# Computed interface of a minibinder against ribosome hibernation promoting factor

The target is ribosome hibernation promoting factor from Xanthomonadales; the sequence used may be a single domain.

Target sequence: MNLTISGHQLDITDALKSYAQSKMLRLVEPFEKVIDMHVIMGTEKLAQYAEATVNLRGKTVFAKAEGQDAYAAIDGLVDKLDRQLVRHKERVSEHRSTVADGFDL

Starting binder sequence: MSEEERRREYEEILEALYKHYKFLKGEPRKISLEEFREYIRKIEDVDALAEEFAEQFIKRTPDYFDDEDDVEDLRNFYRRHFGRVRKFLRQ

A model of the two together, with the target as the first chain:
């Protein structure tokens, strides 16, 4: 699984990169179908933002968050992506649950 | 920031956009990364393309957006990055 972290008008320190890597990898750990992720972090006026493209087999997920600093932006990004990934997993489980009602699995 | 770091940054953004393109267009419309560079370089109306991509993305993922702010974030993502990468490729 590949993770790329890029900056725009924001110098990504080693500490910030490690924080983003840890949060993103922990986020996707329960979701075995993640192929790669691309995180873009940047600055707009008084806010910092983080955007992510997460590729699953046959699906792409996108989210963006802003914060007063990059760490806050990453935290918000992870929360949004988590909700989207949970929704994806629930839909797969909903279909399997419907089939499983026919079998005791 | 060094010139080499700036180029790496734009290349990584280009690759992110390319993954969106492949998701939205699929086969048989799939093109190589080099062909995608020319696709971006030749954009005449970034705002129109951004709207098209956002509409296609929302259509493919209707349940994953909580509100209109999330949709606007997607439009702005395309508008910002198509514009920046096009400018970079035309230099």
């Amino acid at each position: 699984m590949n993770l790329t972290i890029s900056g725009h008008q924001l110098d990504i320190t080693d500490a910030l990169k490690s924080y983003a890597q840890s949060k993103m990898l922990r986020l996707v750990e329960p979701f075995e179908k993640v192929i790669d992720m691309h995180v873009i972090m940047g600055t707009e006026k008084l806010a910092q933002y983080a955007e992510a493209t997460v590729n699953l087999r046959g699906k792409t997920v996108f989210a963006k968050a802003e914060g007063q600093d990059a760490y806050a932006a990453i935290d918000g990004l992870v929360d949004k992506l988590d909700r989207q990934l949970v929704r994806h997993k629930e839909r797969v489980s909903e279909h399997r649950s419907t089939v499983a009602d026919g079998f005791d699995l | 920031m060094s010139e080499e770091e700036r180029r790496r940054e734009y290349e990584e953004i280009l690759e992110a956009l390319y993954k969106h393109y492949k998701f939205l267009k699929g086969e048989p419309r799939k093109i190589s990364l080099e062909e995608f560079r020319e696709y971006i370089r030749k954009i005449e109306d970034v705002d129109a393309l951004a709207e098209e991509f956002a509409e296609q993305f929302i259509k493919r993922t209707p349940d994953y957006f909580d509100d209109e702010d999330d949709v606007e974030d997607l439009r702005n993502f395309y508008r910002r990055h198509f514009g920046r990468v096009r400018k970079f490729l035309r230099q």

Every structure and every outcome below is computed, not measured, so each statement about binding is a prediction.

## Helix 1, helix 3 and the R87 loop

The first candidate carries H20Y/F57Y/R80K, on helices 1, 3 and 4 of the starting design, which is the first incumbent. It is far less likely to bind, by the model, and the incumbent stays. In the starting design, binder H20 hydrogen-bonds to target T53, F57 lies against T60, V61 and F62, and R80 forms salt bridges with E44 and E51. With the substitutions, the model no longer places the binder with confidence, so no new contacts can be read. K80 keeps the positive charge of R80, so loss of charge cannot be the explanation, and the contacts do not single out a culprit.

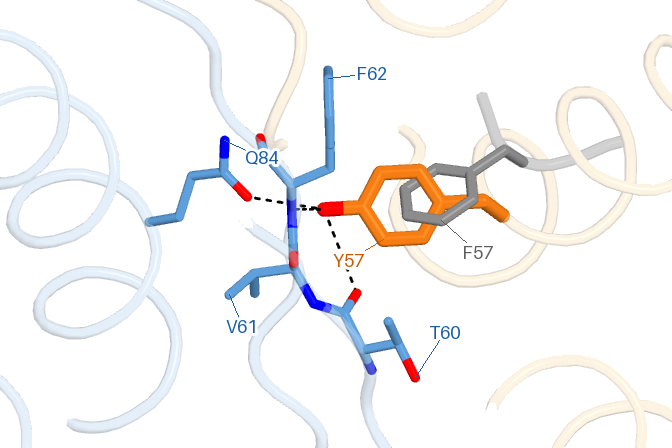
F57Y on the binder, with the old side chain in gray, the new one in orange and target residues T60, V61, F62 and Q84 in blue. Dashes in these pictures mark polar contacts in a single prediction; a bond that most other predictions lack is treated as absent in the text.

The next candidate combines F23Y on helix 1 with D63E in the loop before helix 4. The modelled interaction gets stronger, and both substitutions enter the incumbent. Y23 keeps the contact that F23 makes with target K59 and T60. E63 keeps the salt bridge with target R91, but the backbone hydrogen bond from position 63 to R87 is gone. Tyrosine's hydroxyl may suit this polar edge while its ring preserves the contact, though the pair is not separated here.

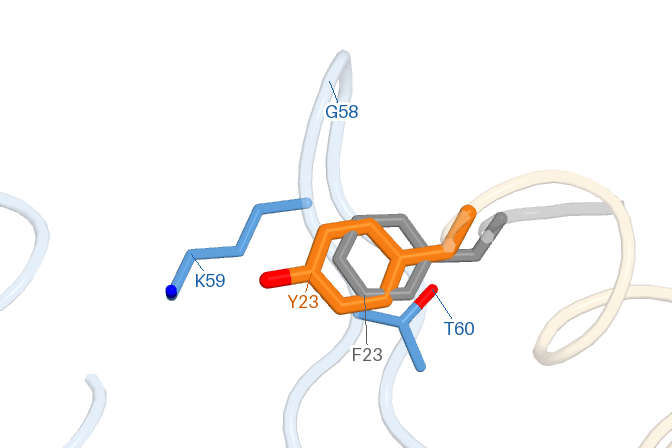
F23Y on the binder, beside target residues G58, K59 and T60.

E9Q/E15P/K19S changes three positions along helix 1. The combination is predicted to be neutral, and none of it is carried forward. The Q9 side chain hydrogen-bonds to the backbone of target G7, and P15 rests against H38, which E15 only grazes. K19, however, gives up its salt bridge with target D36, because serine is short and uncharged. The small gains may offset that loss.

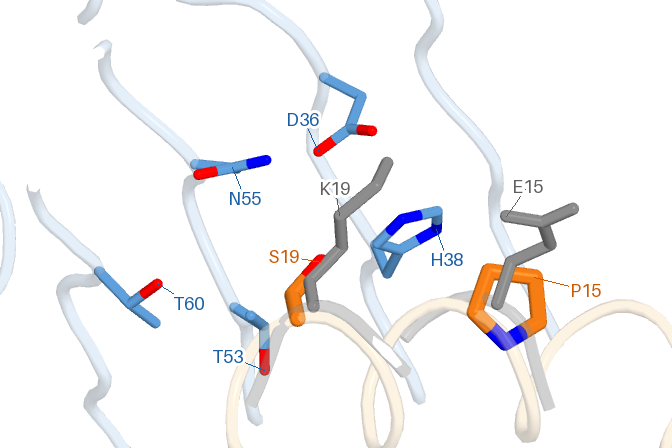
K19S and E15P on the binder, near target residues D36, H38, T53, N55 and T60.

## Helix 4 against H8 and F62

The next candidate has one substitution, R84F, on helix 4. It is predicted to be strongly beneficial, and F84 joins the incumbent. Both side chains touch target H8, but phenylalanine offers an uncharged aromatic surface, which probably suits the histidine ring better than arginine does. Nearby, binder E9 now contacts H8, hydrogen-bonds to it, and also hydrogen-bonds to the backbone of target Q9.

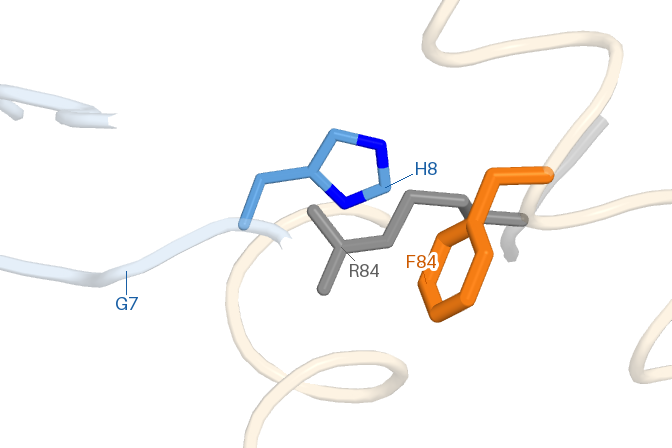
R84F on the binder, facing target residues G7 and H8.

A16E/L74K/F77Y places one substitution on helix 1 and two on helix 4. The modelled interaction gets weaker, so the incumbent is retained. E16 adds a hydrogen bond to target H38, and Y77 keeps the contacts with E51 and F62 while reaching I40. K74 still touches F62, but a charged side chain is a poor match for that ring, which may contribute. Elsewhere, E12 loses its contact with S6, I13 its contact with H8, and D73 its salt bridge with K80. The three effects cannot be separated.

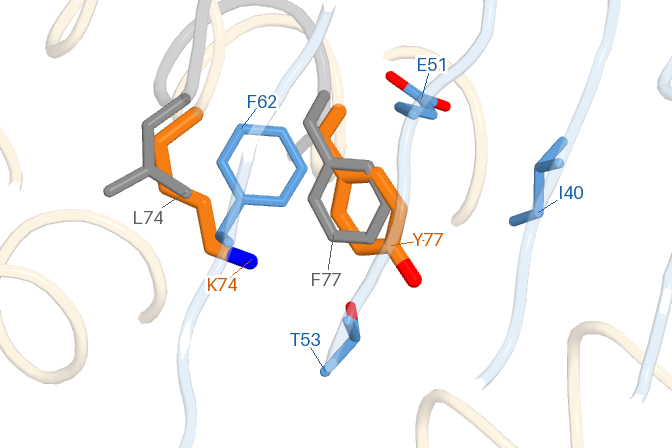
F77Y and L74K on the binder, with target residues I40, E51, T53 and F62.

## The K59–T60 edge and its surroundings

Y23N is tested alone on helix 1. It is predicted to be deleterious, and Y23 remains. Asparagine forms hydrogen bonds with target N55 and T60, but the aromatic contact with K59 and T60 disappears. The likely reason is that the new polar contacts do not repay the loss of the ring. Y64 also loses its hydrogen bond to H88, while Y21, L24 and K25 pick up contacts near the target's C-terminal end.

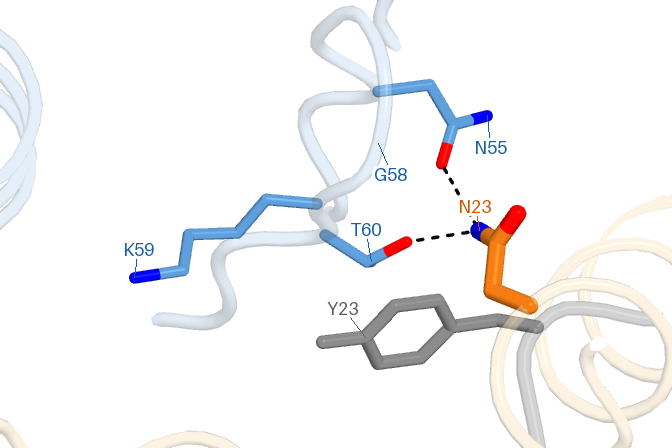
Y23N on the binder, close to target residues N55, G58, K59 and T60.

L74F/F84Y alters two helix 4 positions. This candidate is far less likely to bind, by the model, and neither substitution is kept. Yet F74 still meets target F62, and Y84 still meets H8. The listed losses are F57's contact with V61 and D73's salt bridge with K80, while Y21 gains contacts with F103 and L105. These changes do not account for so large a drop.

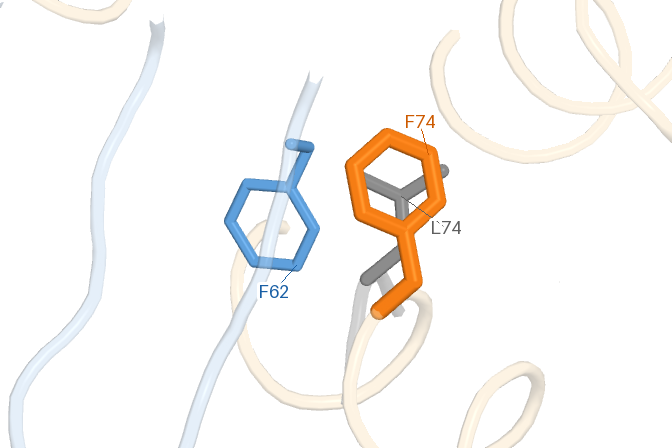
L74F on the binder, against target residue F62.

E12D/F84Q pairs a shorter acid on helix 1 with a polar side chain on helix 4. The modelled interaction gets weaker, leaving the incumbent as it was. D12 keeps the hydrogen bond to target S6 and still touches T4. Q84 hydrogen-bonds to H8 and remains in contact with it, but it has no aromatic ring, a plausible reason for the decline. Binder E9 also loses its contacts with H8 and with the backbone of target Q9.

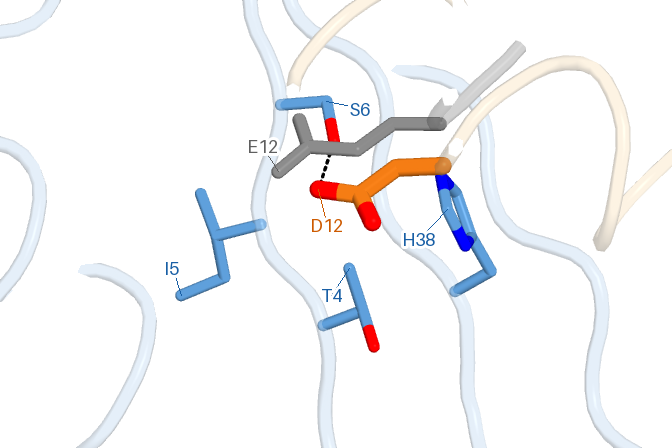
E12D on the binder, near target residues T4, I5, S6 and H38.

E9Q/Y64D/L74I touches helix 1, the loop before helix 4, and helix 4 itself. The combination is predicted to be beneficial, and all three substitutions are carried forward. Y64 had lain across target K59, V61, Q84, R87 and H88; D64 replaces that broad contact with salt bridges to K59 and R87. A negative charge plausibly suits this basic patch. The Q9 side chain hydrogen-bonds to the backbone of target Q9 and L10, and I74 keeps L74's contact with F62. Y23 also gains a hydrogen bond to the backbone of T60. Which substitution matters most is unresolved.

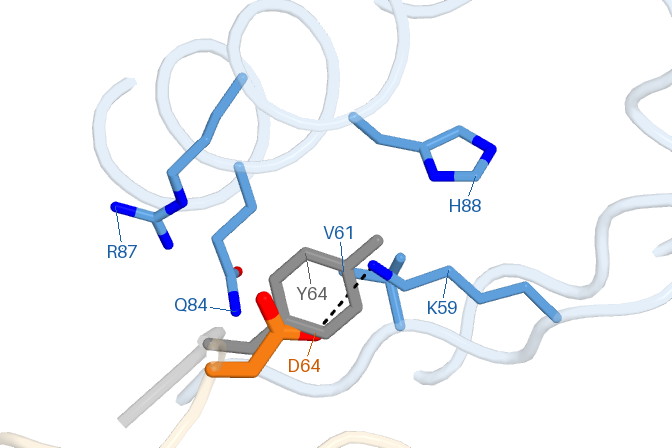
Y64D on the binder, among target residues K59, V61, Q84, R87 and H88.

## Loop, helix 2 and the strand-facing core

P28K sits in a loop with no steady target contact. It is predicted to be neutral, so P28 stays. K28 only grazes target V99 and A100, which fits the lack of effect. L24 and K25 gain contacts with F103 and L105, while Y23 loses its hydrogen bond to the backbone of T60.

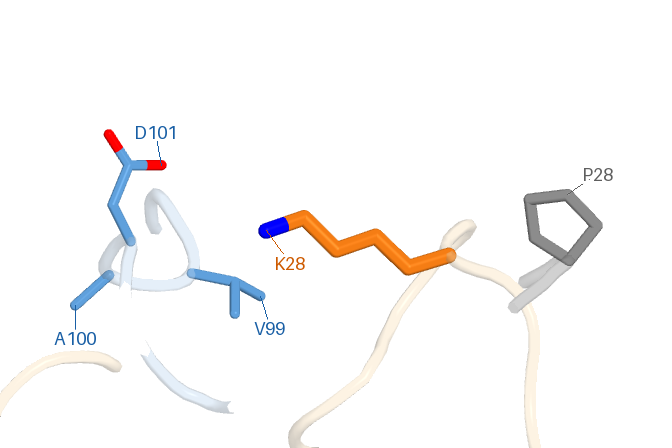
P28K on the binder, with the old binder laid onto the new pose, near target residues V99, A100 and D101.

Y39F/I74L joins a helix 2 position away from the target to one on helix 4. The modelled interaction is essentially unchanged, and neither substitution is adopted. Position 39 makes no steady contact either way, and L74 meets target F62 just as I74 does, probably because the two side chains are similar in size and equally nonpolar. D73 regains a salt bridge with K64, while D64 loses the one with K59.

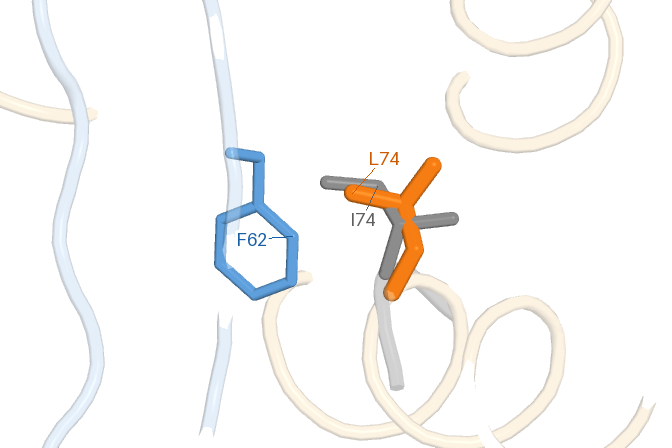
I74L on the binder, against target residue F62.

E52I/F77T combines a helix 3 position that has no steady contact with one on helix 4 that lies against target E51 and F62. The candidate is far less likely to bind, by the model, and the incumbent stands. Again the binder is not placed with confidence, so there are no new contacts to compare. Threonine is much smaller than phenylalanine and has no ring, so a gap beside F62 is a reasonable suspicion, but E52I cannot be excluded.

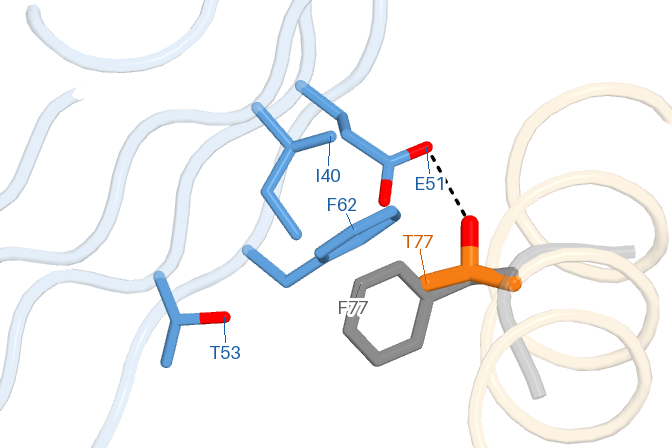
F77T on the binder, near target residues I40, E51, T53 and F62.

E12R/Y23H changes two helix 1 contacts. It is predicted to be strongly deleterious, and both original residues stay. R12 still touches target S6 but loses the hydrogen bond there and the contact with T4. H23 turns to N55, leaving K59 and T60. The lost contacts at both positions may contribute, and their shares are unknown.

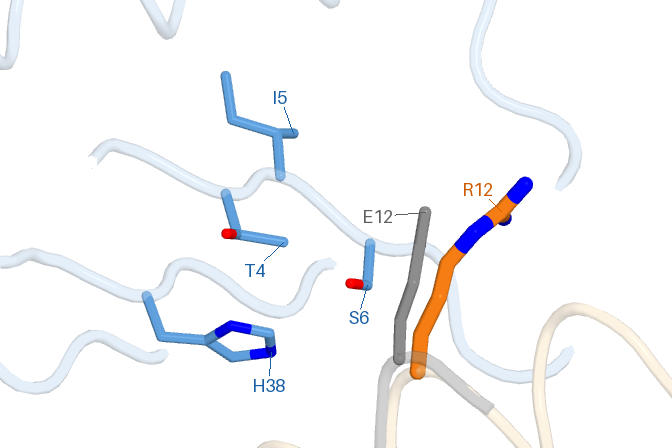
E12R on the binder, beside target residues T4, I5, S6 and H38.

## The charged face of helix 4

D73A/R80G removes two charged side chains. The modelled interaction gets far weaker, and neither substitution is kept. A73 still touches target K64 but cannot form D73's salt bridge with K80. G80 has no side chain to reach H8 and Y49 or to pair with E44 and E51. Lost charge pairing is the likely reason, though the two positions are not tested apart.

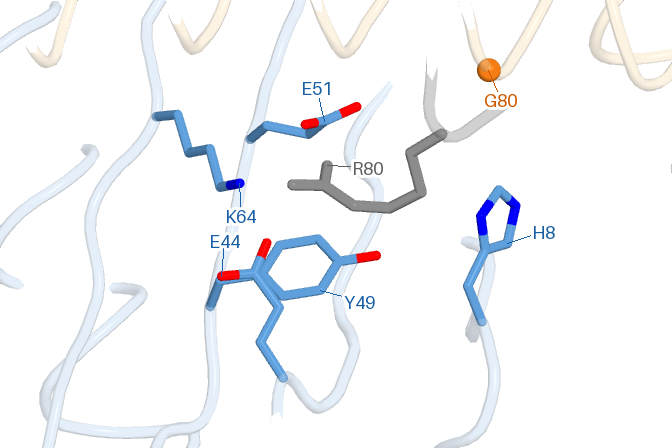
R80G on the binder, facing target residues H8, E44, Y49, E51 and K64.

E5K/E63D/R80Y spans helix 1, the loop and helix 4. This candidate is also far less likely to bind, by the model, and the incumbent is unchanged. K5 exchanges a like-charge approach to target D11 for a salt bridge. D63 makes a backbone hydrogen bond to R87 but loses E63's salt bridge with K59. Y80 only skims H8 and E44, and it lacks the positive charge that pairs with E44 and E51, which may outweigh the gain at position 5.

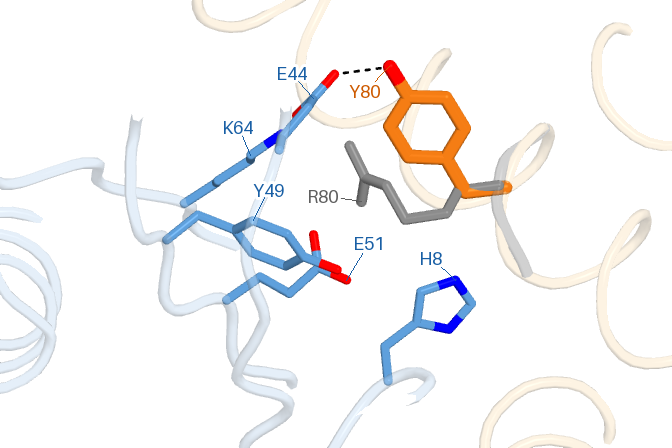
R80Y on the binder, facing target residues H8, E44, Y49, E51 and K64.

## Helix 1 revisited and the outer positions

E12D/L24I/I31L makes three conservative changes. Together they are predicted to be neutral, and none is carried forward. D12 preserves the contacts with target T4 and S6, including the hydrogen bond, presumably because it keeps the acidic group. Positions 24 and 31 have no steady target contact before or after.

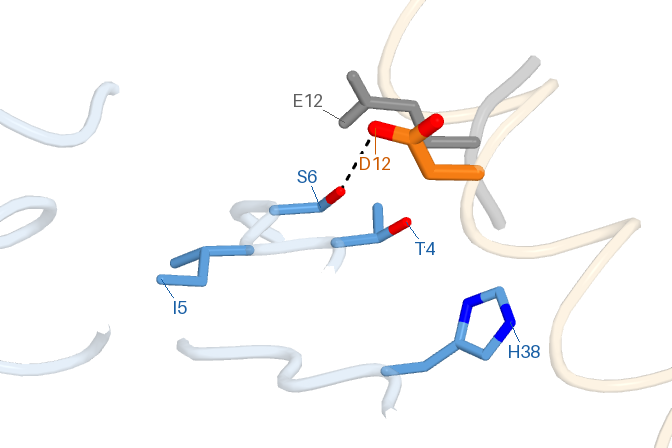
E12D on the binder, beside target residues T4, I5, S6 and H38.

M1P/P28K changes the N-terminus and the outer loop. The predicted effect is again neutral, and the incumbent remains. P1 touches target Q9 as M1 does. K28 now forms a salt bridge with D101, yet this brings no visible benefit, perhaps because the contact lies at the margin.

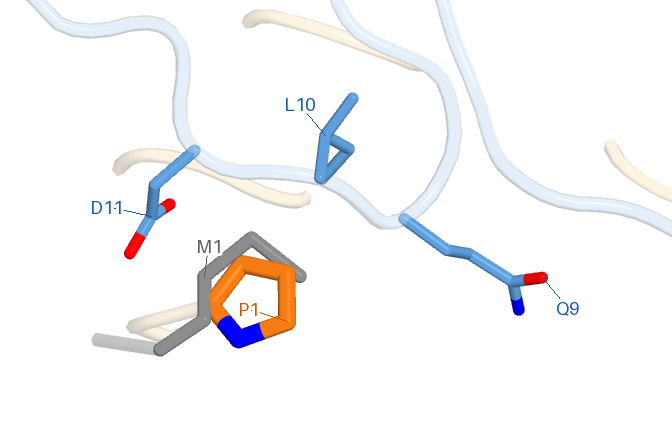
M1P on the binder, near target residues Q9, L10 and D11.

K59Y, on helix 3 of the binder, is tested alone. It is predicted to be neutral, and K59 stays. Neither side chain has a steady target contact, which is consistent with that result.

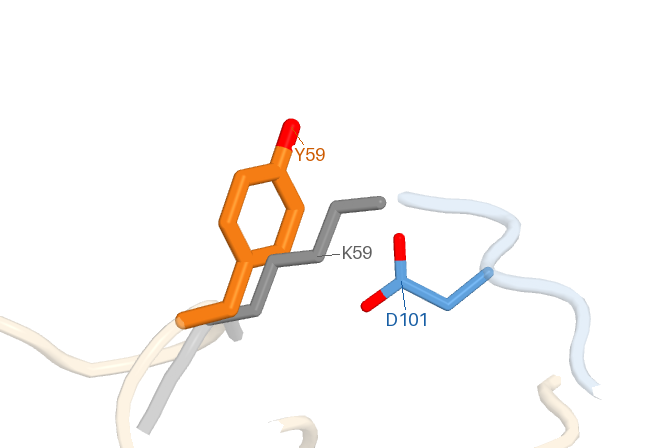
K59Y on the binder, with target residue D101.

The overall best is therefore the incumbent carrying F23Y/D63E/R84F/E9Q/Y64D/L74I, which is predicted to bind far better than the starting design.

Final binder sequence: MSEEERRRQYEEILEALYKHYKYLKGEPRKISLEEFREYIRKIEDVDALAEEFAEQFIKRTPEDFDDEDDVEDIRNFYRRHFGFVRKFLRQ

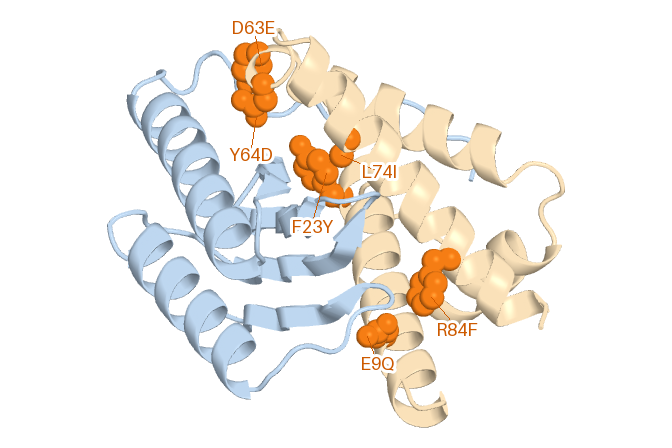
The whole final complex, with the target in pale blue, the binder in pale orange and the side chains that differ from the start as orange spheres.

## What this target wants from a binder

The predictions favor an aromatic, uncharged side chain at binder position 84, against target H8. R84F shows this in isolation; tyrosine and glutamine there appear only in weaker combinations. At position 23, tyrosine suits the K59–T60 edge, and asparagine alone is worse despite its hydrogen bonds.

Facing F62, position 74 favors a compact aliphatic residue, with isoleucine and leucine nearly interchangeable. Lysine and phenylalanine there both occur in weaker candidates, alongside other substitutions. Phenylalanine is the safer choice at position 77, where tyrosine and threonine also come only in losing combinations.

Charge should complement the target. Arginine at position 80 pairs with E44 and E51, and every candidate replacing it fares far worse, always with other substitutions present. Acidic residues fit position 12 near S6, position 64 near K59 and R87, and position 73 near K64 and K80, although none of these preferences is isolated.

The predictions advise against trading a well-placed ring for a small polar group, or removing the charges on helix 4. They also promise little from substitutions at positions 28 and 59, where contact with the target is marginal or absent.